Designing a minibinder against a putative addiction module antidote protein

The target is a putative addiction module antidote protein from Betaproteobacteria.

Target sequence: MNATTLREWDSAEYLKTDEDMVLYLEACMEEAGDDAAFIAKALGNIARAKGMTQLAKETGLGRESLYKALSGEGNPSFATILKVTRALGIKLHPQAATP

Starting binder sequence: SPILNPEERKRYKQRAISRIIVLADRLQIPIEPVEKLIEKILNGNLGTRDEIEAQAEKSLETLQEIYEEMERNQ

Backbone model:
């Protein structure tokens, strides 16, 4: 019998410090920064690593609303993304794109 | 490349590890081989930015090879 039970991948397990989370988000943006669902899911991984309950309190959003918005299956508003990034302690810093 | 001080080395290693994690997540690579690749970065004798980046590129190639093997066996 060669059946293998694959463990579900959870990127949140590798996010321990604020620096880890920033570097992870940077890598996600480099990988597919124009993919809104992918980036929203990346923020969800960071949120689970830091704590969804505390994030809900800080953003004023319901926990289930946050889960849905950051699942990669939602369509969160930009205002929601700004509230989330601020509550996660992530500062967005613009950089010119290379031609 | 110059030899990195310990804080620089840690920062470049963490950046490399993040790249590995992101690609492994996208390709749904089993966690066990990914953990081995991360360990090579953390525990490797990698003193320069170029050495860390070269090991990261090898690791990303390995993830791609694992993915292609998984696709062949579907």
């Amino acid at each position: 019998m060669n059946a293998t039970t694959l463990r579900e991948w959870d990127s949140a397990e590798y996010l321990k410090t604020d620096e880890d989370m920033v570097l992870y988000l940077e890598a996600c943006m480099e990988e597919a920064g124009d993919d809104a669902a992918f980036i929203a899911k990346a923020l969800g991984n960071i949120a689970r690593a830091k704590g969804m309950t505390q994030l809900a309190k800080e953003t004023g959003l319901g926990r289930e609303s946050l889960y849905k918005a950051l699942s990669g299956e939602g369509n969160p508003s930009f205002a929601t993304i700004l509230k989330v990034t601020r509550a996660l302690g992530i500062k967005l810093h613009p950089q010119a794109a290379t031609p | 490349s110059p030899i990195l001080n310990p804080e620089e080395r840690k920062r470049y290693k963490q950046r490399a590890i993040s790249r590995i994690i992101v690609l492994a997540d996208r390709l749904q690579i089993p966690i066990e081989p990914v953990e081995k690749l991360i360990e090579k970065i953390l525990n490797g004798n990698l003193g320069t930015r170029d050495e860390i980046e070269a090991q990261a590129e090898k690791s990303l190639e390995t993830l791609q090879e694992i993915y292609e093997e998984m696709e062949r066996n579907q």

Every structure and effect on binding described here is predicted by a computer model, not measured.

1. What does Arg11Leu, in the binder's first helix, do? The modelled interface holds level. A salt bridge to target Glu19 gives way to nonpolar contact with target Leu23, apparently an even trade. The starting design remains the parent, meaning the best design so far and the basis for the next variant.

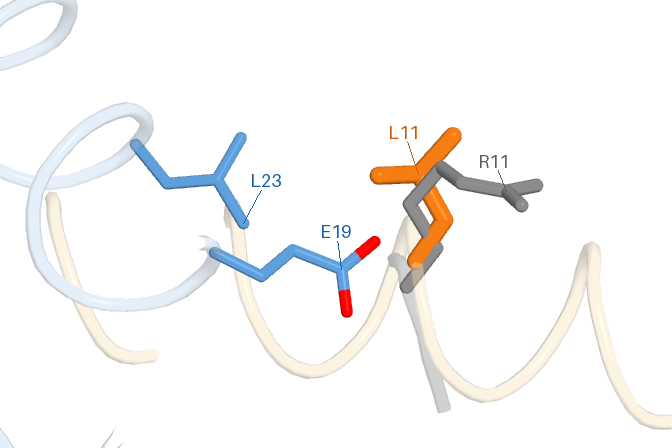
Arg11Leu, with the old side chain in gray, the new one in orange, and target Glu19 and Leu23 in blue. Dashes in these pictures mark polar contacts in a single prediction; the discussion ignores those that don't recur across predictions.

2. Does shortening an acidic side chain in the second helix, with Glu32Asp, matter? The predicted effect is neutral, and the parent stays. The glutamate has no steady partner, and although aspartate rests against target Thr5, that contact seems to add little.

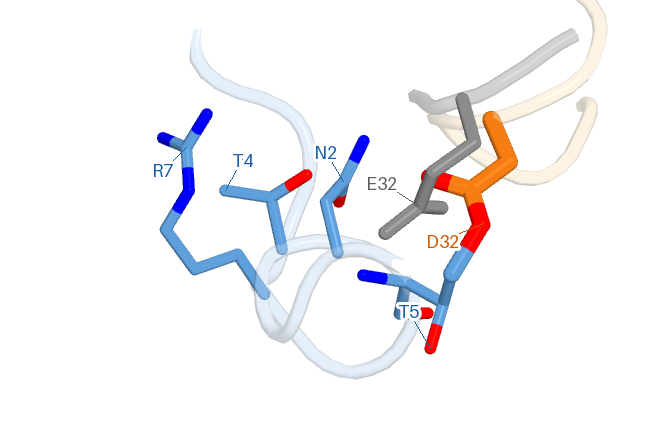
Glu32Asp beside target Asn2, Thr4, Thr5 and Arg7.

3. How does Ile38Val, further along the second helix, fare? There is no clear predicted change, so isoleucine stays. Valine is one carbon smaller but still meets target Tyr14, which suggests that either branched side chain can serve this aromatic neighbor.

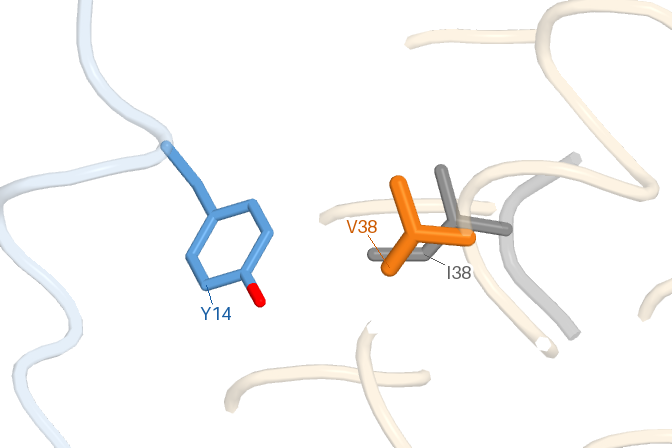
Ile38Val next to target Tyr14.

4. What if Arg26Tyr puts a ring in the first helix? The modelled interface is about as good as before, and the edit is set aside. Arginine lies against target Glu31 and Phe38 and forms a salt bridge with the former. Tyrosine keeps Phe38 and picks up target Ala32, perhaps offsetting the lost charge pair.

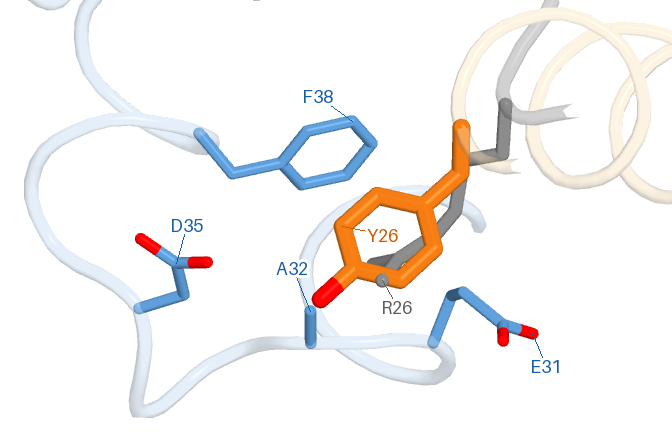
Arg26Tyr among target Glu31, Ala32, Asp35 and Phe38.

5. What comes of removing a charge with Glu32Ala? The prediction hardly moves, and the parent is unchanged. Where glutamate has no lasting contact, alanine grazes target Thr4 and Thr5, while binder Glu35 gains a hydrogen bond to target Tyr14. With aspartate also tolerated, this position appears peripheral.

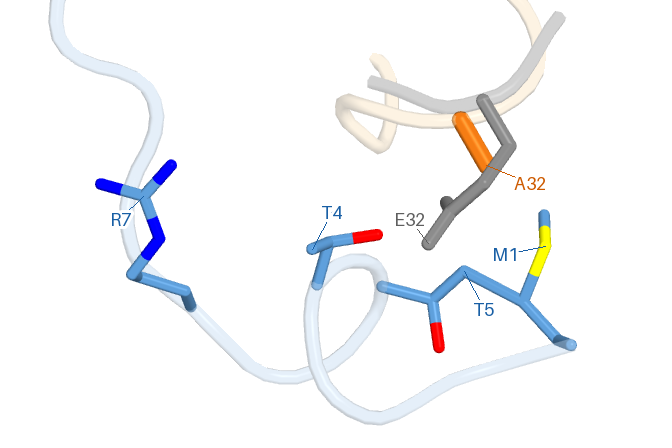
Glu32Ala with target Met1, Thr4, Thr5 and Arg7.

6. Does dropping a hydroxyl from the first helix, with Ser18Ala, make a difference? The predicted effect is negligible, and serine stays. It only skims target Asp20, Leu23, Tyr24 and Ala27, and alanine skims the same patch apart from Asp20, so the hydroxyl seems to contribute little.

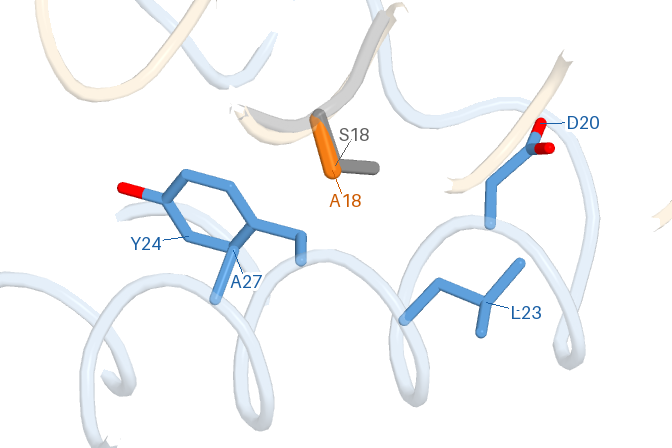
Ser18Ala facing target Asp20, Leu23, Tyr24 and Ala27.

7. What happens with Arg11Tyr in the first helix? The modelled interface improves greatly, and this variant becomes the parent. Arginine's salt bridge to target Glu19 is replaced by tyrosine lying against both Glu19 and target Leu23. Leucine also reaches Leu23 without any benefit, so merely touching it is not enough. The broad, rigid ring probably covers this part of the target's helix more fully.

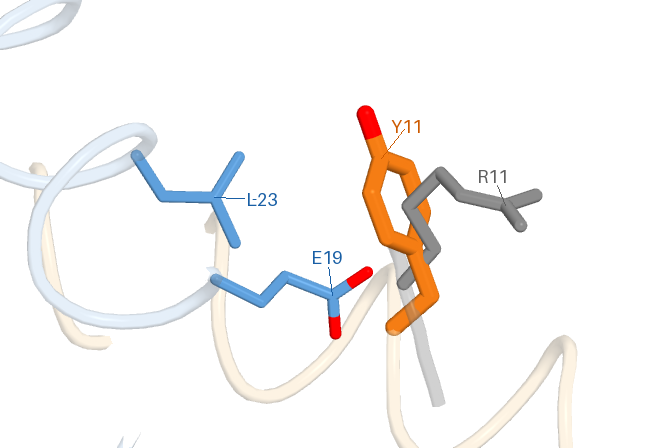
Arg11Tyr alongside target Glu19 and Leu23.

8. How does Ser18Ala behave now that the binder carries Tyr11? Again the predicted effect is neutral, and serine is retained. Both residues sit against target Leu23 in this background, suggesting that either small side chain fits.

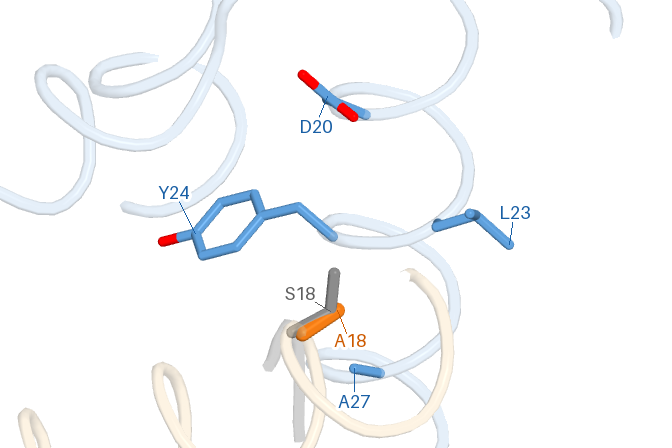
Ser18Ala near target Asp20, Leu23, Tyr24 and Ala27.

9. What about trading charge for hydrophobic surface with Glu35Leu in the second helix? The result is a predicted loss, so glutamate stays. Leucine finds target Tyr14 but gives up the salt bridge to target Arg7. Pairing with that loop's positive charge is likely worth more than the new nonpolar contact.

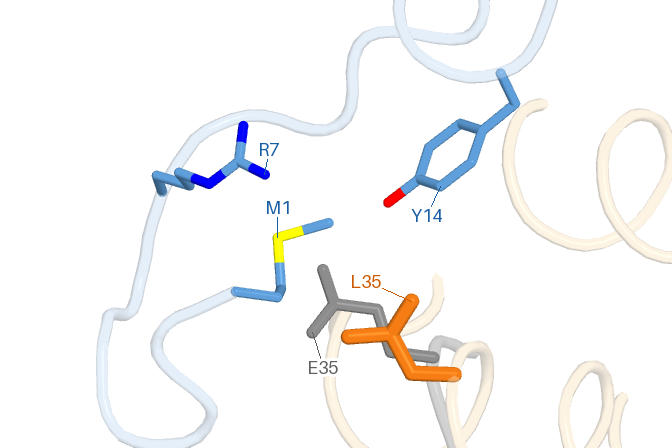
Glu35Leu with target Met1, Arg7 and Tyr14.

10. Where does Arg26Phe lead? The modelled interface deteriorates, and the edit is dropped. In this parent, arginine forms salt bridges with target Glu31 and Asp35 as well as touching target Phe38, whereas phenylalanine keeps only Phe38. The earlier tyrosine may have cost less because it also reached target Ala32, or because that parent had no Asp35 bridge to lose.

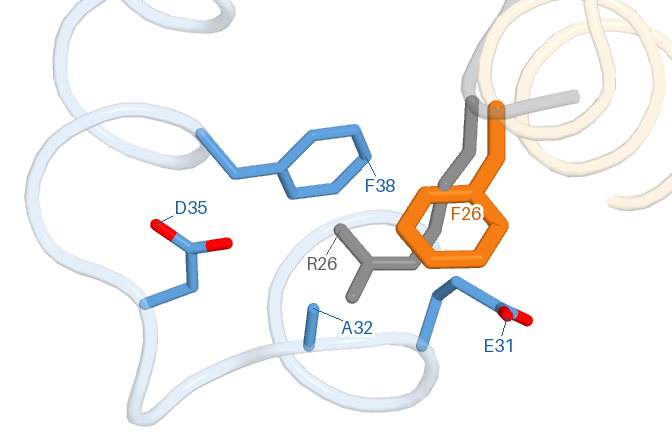
Arg26Phe beside target Glu31, Ala32, Asp35 and Phe38.

11. How does the first helix take a longer, unbranched side chain, with Ile21Met? The predicted effect is positive, making this the new parent. Isoleucine contacts target Trp9, Ser11 and Tyr14. Methionine keeps Trp9 and Ser11 and exchanges Tyr14 for target Leu15 and Tyr24, plausibly because it can bend into this largely hydrophobic patch. Shifts elsewhere may contribute too. Binder Asp25 gains hydrogen bonds to target Tyr24 and the backbone of target Ser11, and binder Gln28 meets target Glu8. Meanwhile, binder Tyr11 and Asp25 lose their packing with target Glu19 and Trp9, respectively.

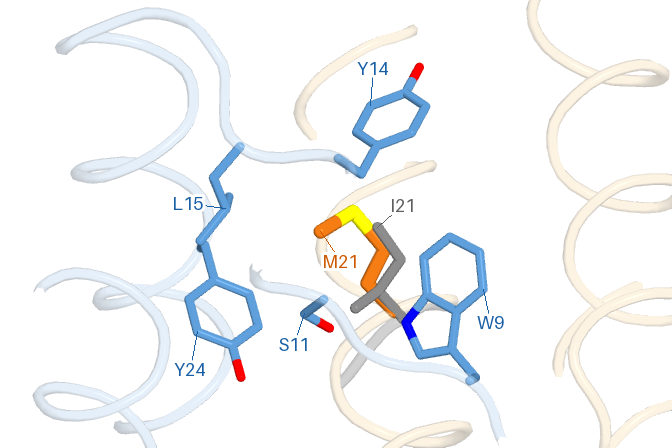
Ile21Met amid target Trp9, Ser11, Tyr14, Leu15 and Tyr24.

12. What does turning an amide into an acid, with Gln14Glu, do in the first helix? It brings a predicted loss, and glutamine is kept. Glutamine rests against target Asp20 and Leu23. Glutamate has nearly the same shape and still reaches Leu23, but it puts a negative charge close to Asp20, so repulsion is the likely cause.

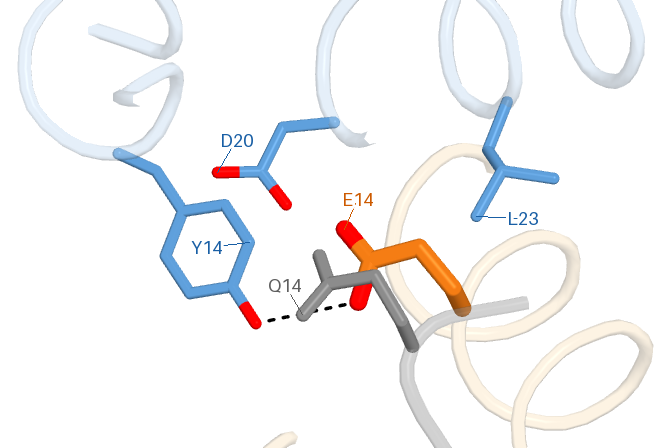
Gln14Glu near target Tyr14, Asp20 and Leu23.

13. What follows from trimming a side chain at the start of the second helix, with Ile31Ala? The modelled interface improves, and the edit is carried forward. Alanine preserves isoleucine's contacts with target Arg7 and Trp9, including a backbone-to-backbone hydrogen bond with Arg7. Nearby, binder Asp25 gains a hydrogen bond to target Trp9 and contact with target Phe38, and binder Pro30 meets target Leu6. Hydrogen bonds from binder Asp25 and Ile29 to the backbones of target Ser11 and Trp9, respectively, disappear, as does binder Gln28's contact with target Glu8. The smaller residue may let the target's loop settle more comfortably, though these mixed changes point to no single cause.

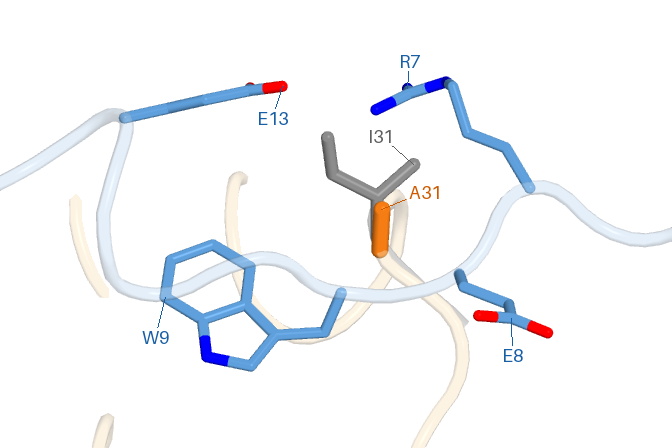
Ile31Ala with target Arg7, Glu8, Trp9 and Glu13.

14. Does adding polarity to the second helix, with Val34Thr, change things? The predicted interface is much the same, so valine remains. Threonine has a similar branched shape and leans on target Trp9 as valine does, which may be all this position requires.

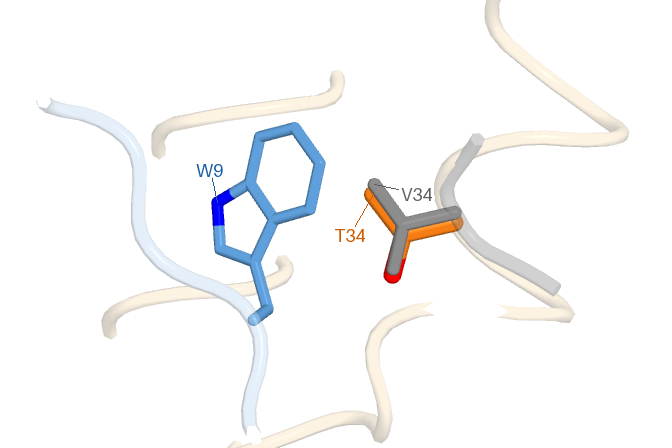
Val34Thr next to target Trp9.

15. What about reversing a charge in the first helix, with Arg15Glu? Neither a gain nor a loss is predicted, and the parent stands. Arginine lies against target Leu23, which glutamate only brushes, while binder Tyr11 regains contact with target Glu19. The arginine has no salt bridge to lose, which may explain the tolerance.

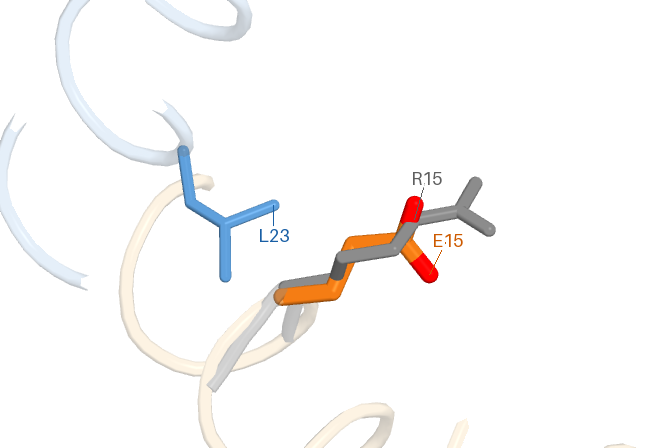
Arg15Glu beside target Leu23.

16. How does a larger side chain, Ser18Tyr, fare in the first helix? The predicted effect is strongly negative, and the edit is discarded. Where serine makes only glancing contact, tyrosine hydrogen-bonds to target Asp20 and presses against it and target Leu23 and Tyr24. Binder Arg15 also gains salt bridges to target Glu26 and Glu30, and binder Asp25 a hydrogen bond to target Asn45. However, binder Tyr11, Gln14 and Arg15 all lose their packing against target Leu23. The ring probably wedges the helix out of position, at a cost the new contacts cannot repay.

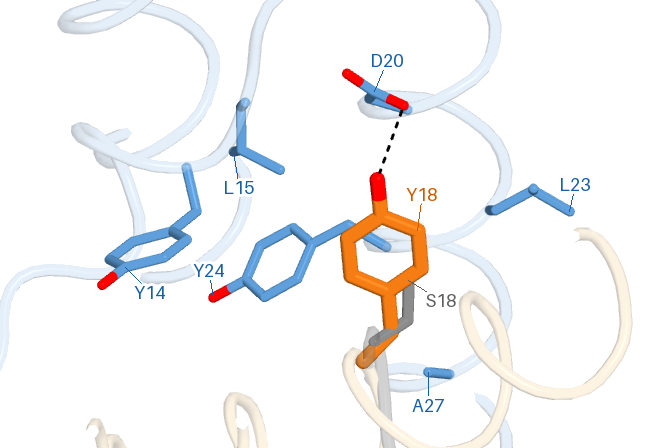
Ser18Tyr among target Tyr14, Leu15, Asp20, Leu23, Tyr24 and Ala27.

17. What does restoring the starting residue, with Tyr11Arg, do in this parent? The modelled interface deteriorates, so tyrosine stays. Its ring rests on target Leu23, whereas arginine scarcely reaches that residue or target Glu19 and does not recover its original salt bridge. This supports the idea that the ring's packing matters here.

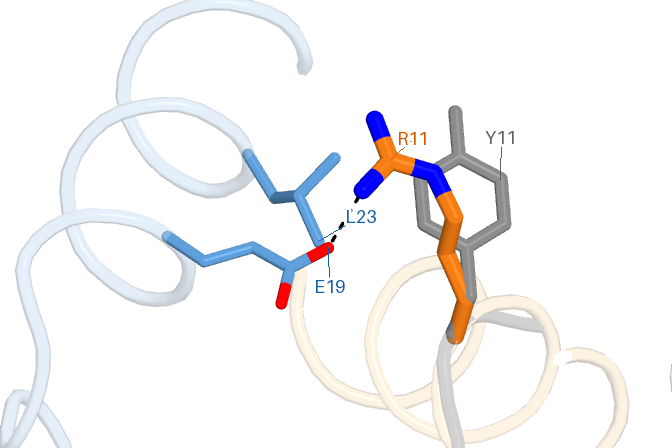
Tyr11Arg alongside target Glu19 and Leu23.

The best design overall is variant 13, which combines Arg11Tyr, Ile21Met and Ile31Ala. Its interface is modelled with confidence and represents a large predicted gain over the start.

Final binder sequence: SPILNPEERKYYKQRAISRIMVLADRLQIPAEPVEKLIEKILNGNLGTRDEIEAQAEKSLETLQEIYEEMERNQ

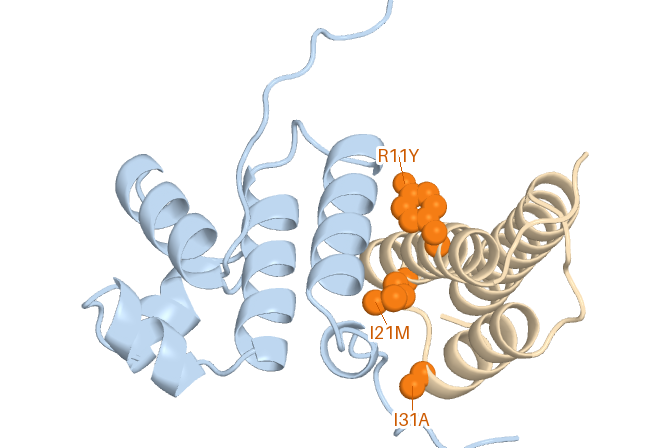
The whole final complex, with the target in pale blue, the binder in pale orange, and the side chains from Arg11Tyr, Ile21Met and Ile31Ala as orange spheres.

So what does this target want from a binder? Along the binder's first helix, the predictions favor tyrosine at 11 against target Leu23, an uncharged side chain at 14 beside target Asp20, and a small residue at 18. They prefer flexible, hydrophobic methionine at 21, among target Trp9, Tyr14, Leu15 and Tyr24. Arginine at 26 suits target Glu31 and Phe38, although tyrosine matches it in the starting design. Binder Val22 and Ala24 add nonpolar contact, and binder Asp25 hydrogen-bonds to target Trp9, Ser11 and Tyr24, but no variant tests these positions.

Along the second helix, the predictions favor a small residue at 31 against the target's loop and an acid at 35 to pair with target Arg7. Branched side chains at 34 and 38 meet target Trp9 and Tyr14 and tolerate conservative swaps, while charge at binder positions 15 and 32 appears to matter little. The choices predicted to weaken binding are arginine in place of tyrosine at 11, a negative charge at 14, phenylalanine at 26 or leucine at 35 in place of salt bridges, and above all a bulky ring at 18.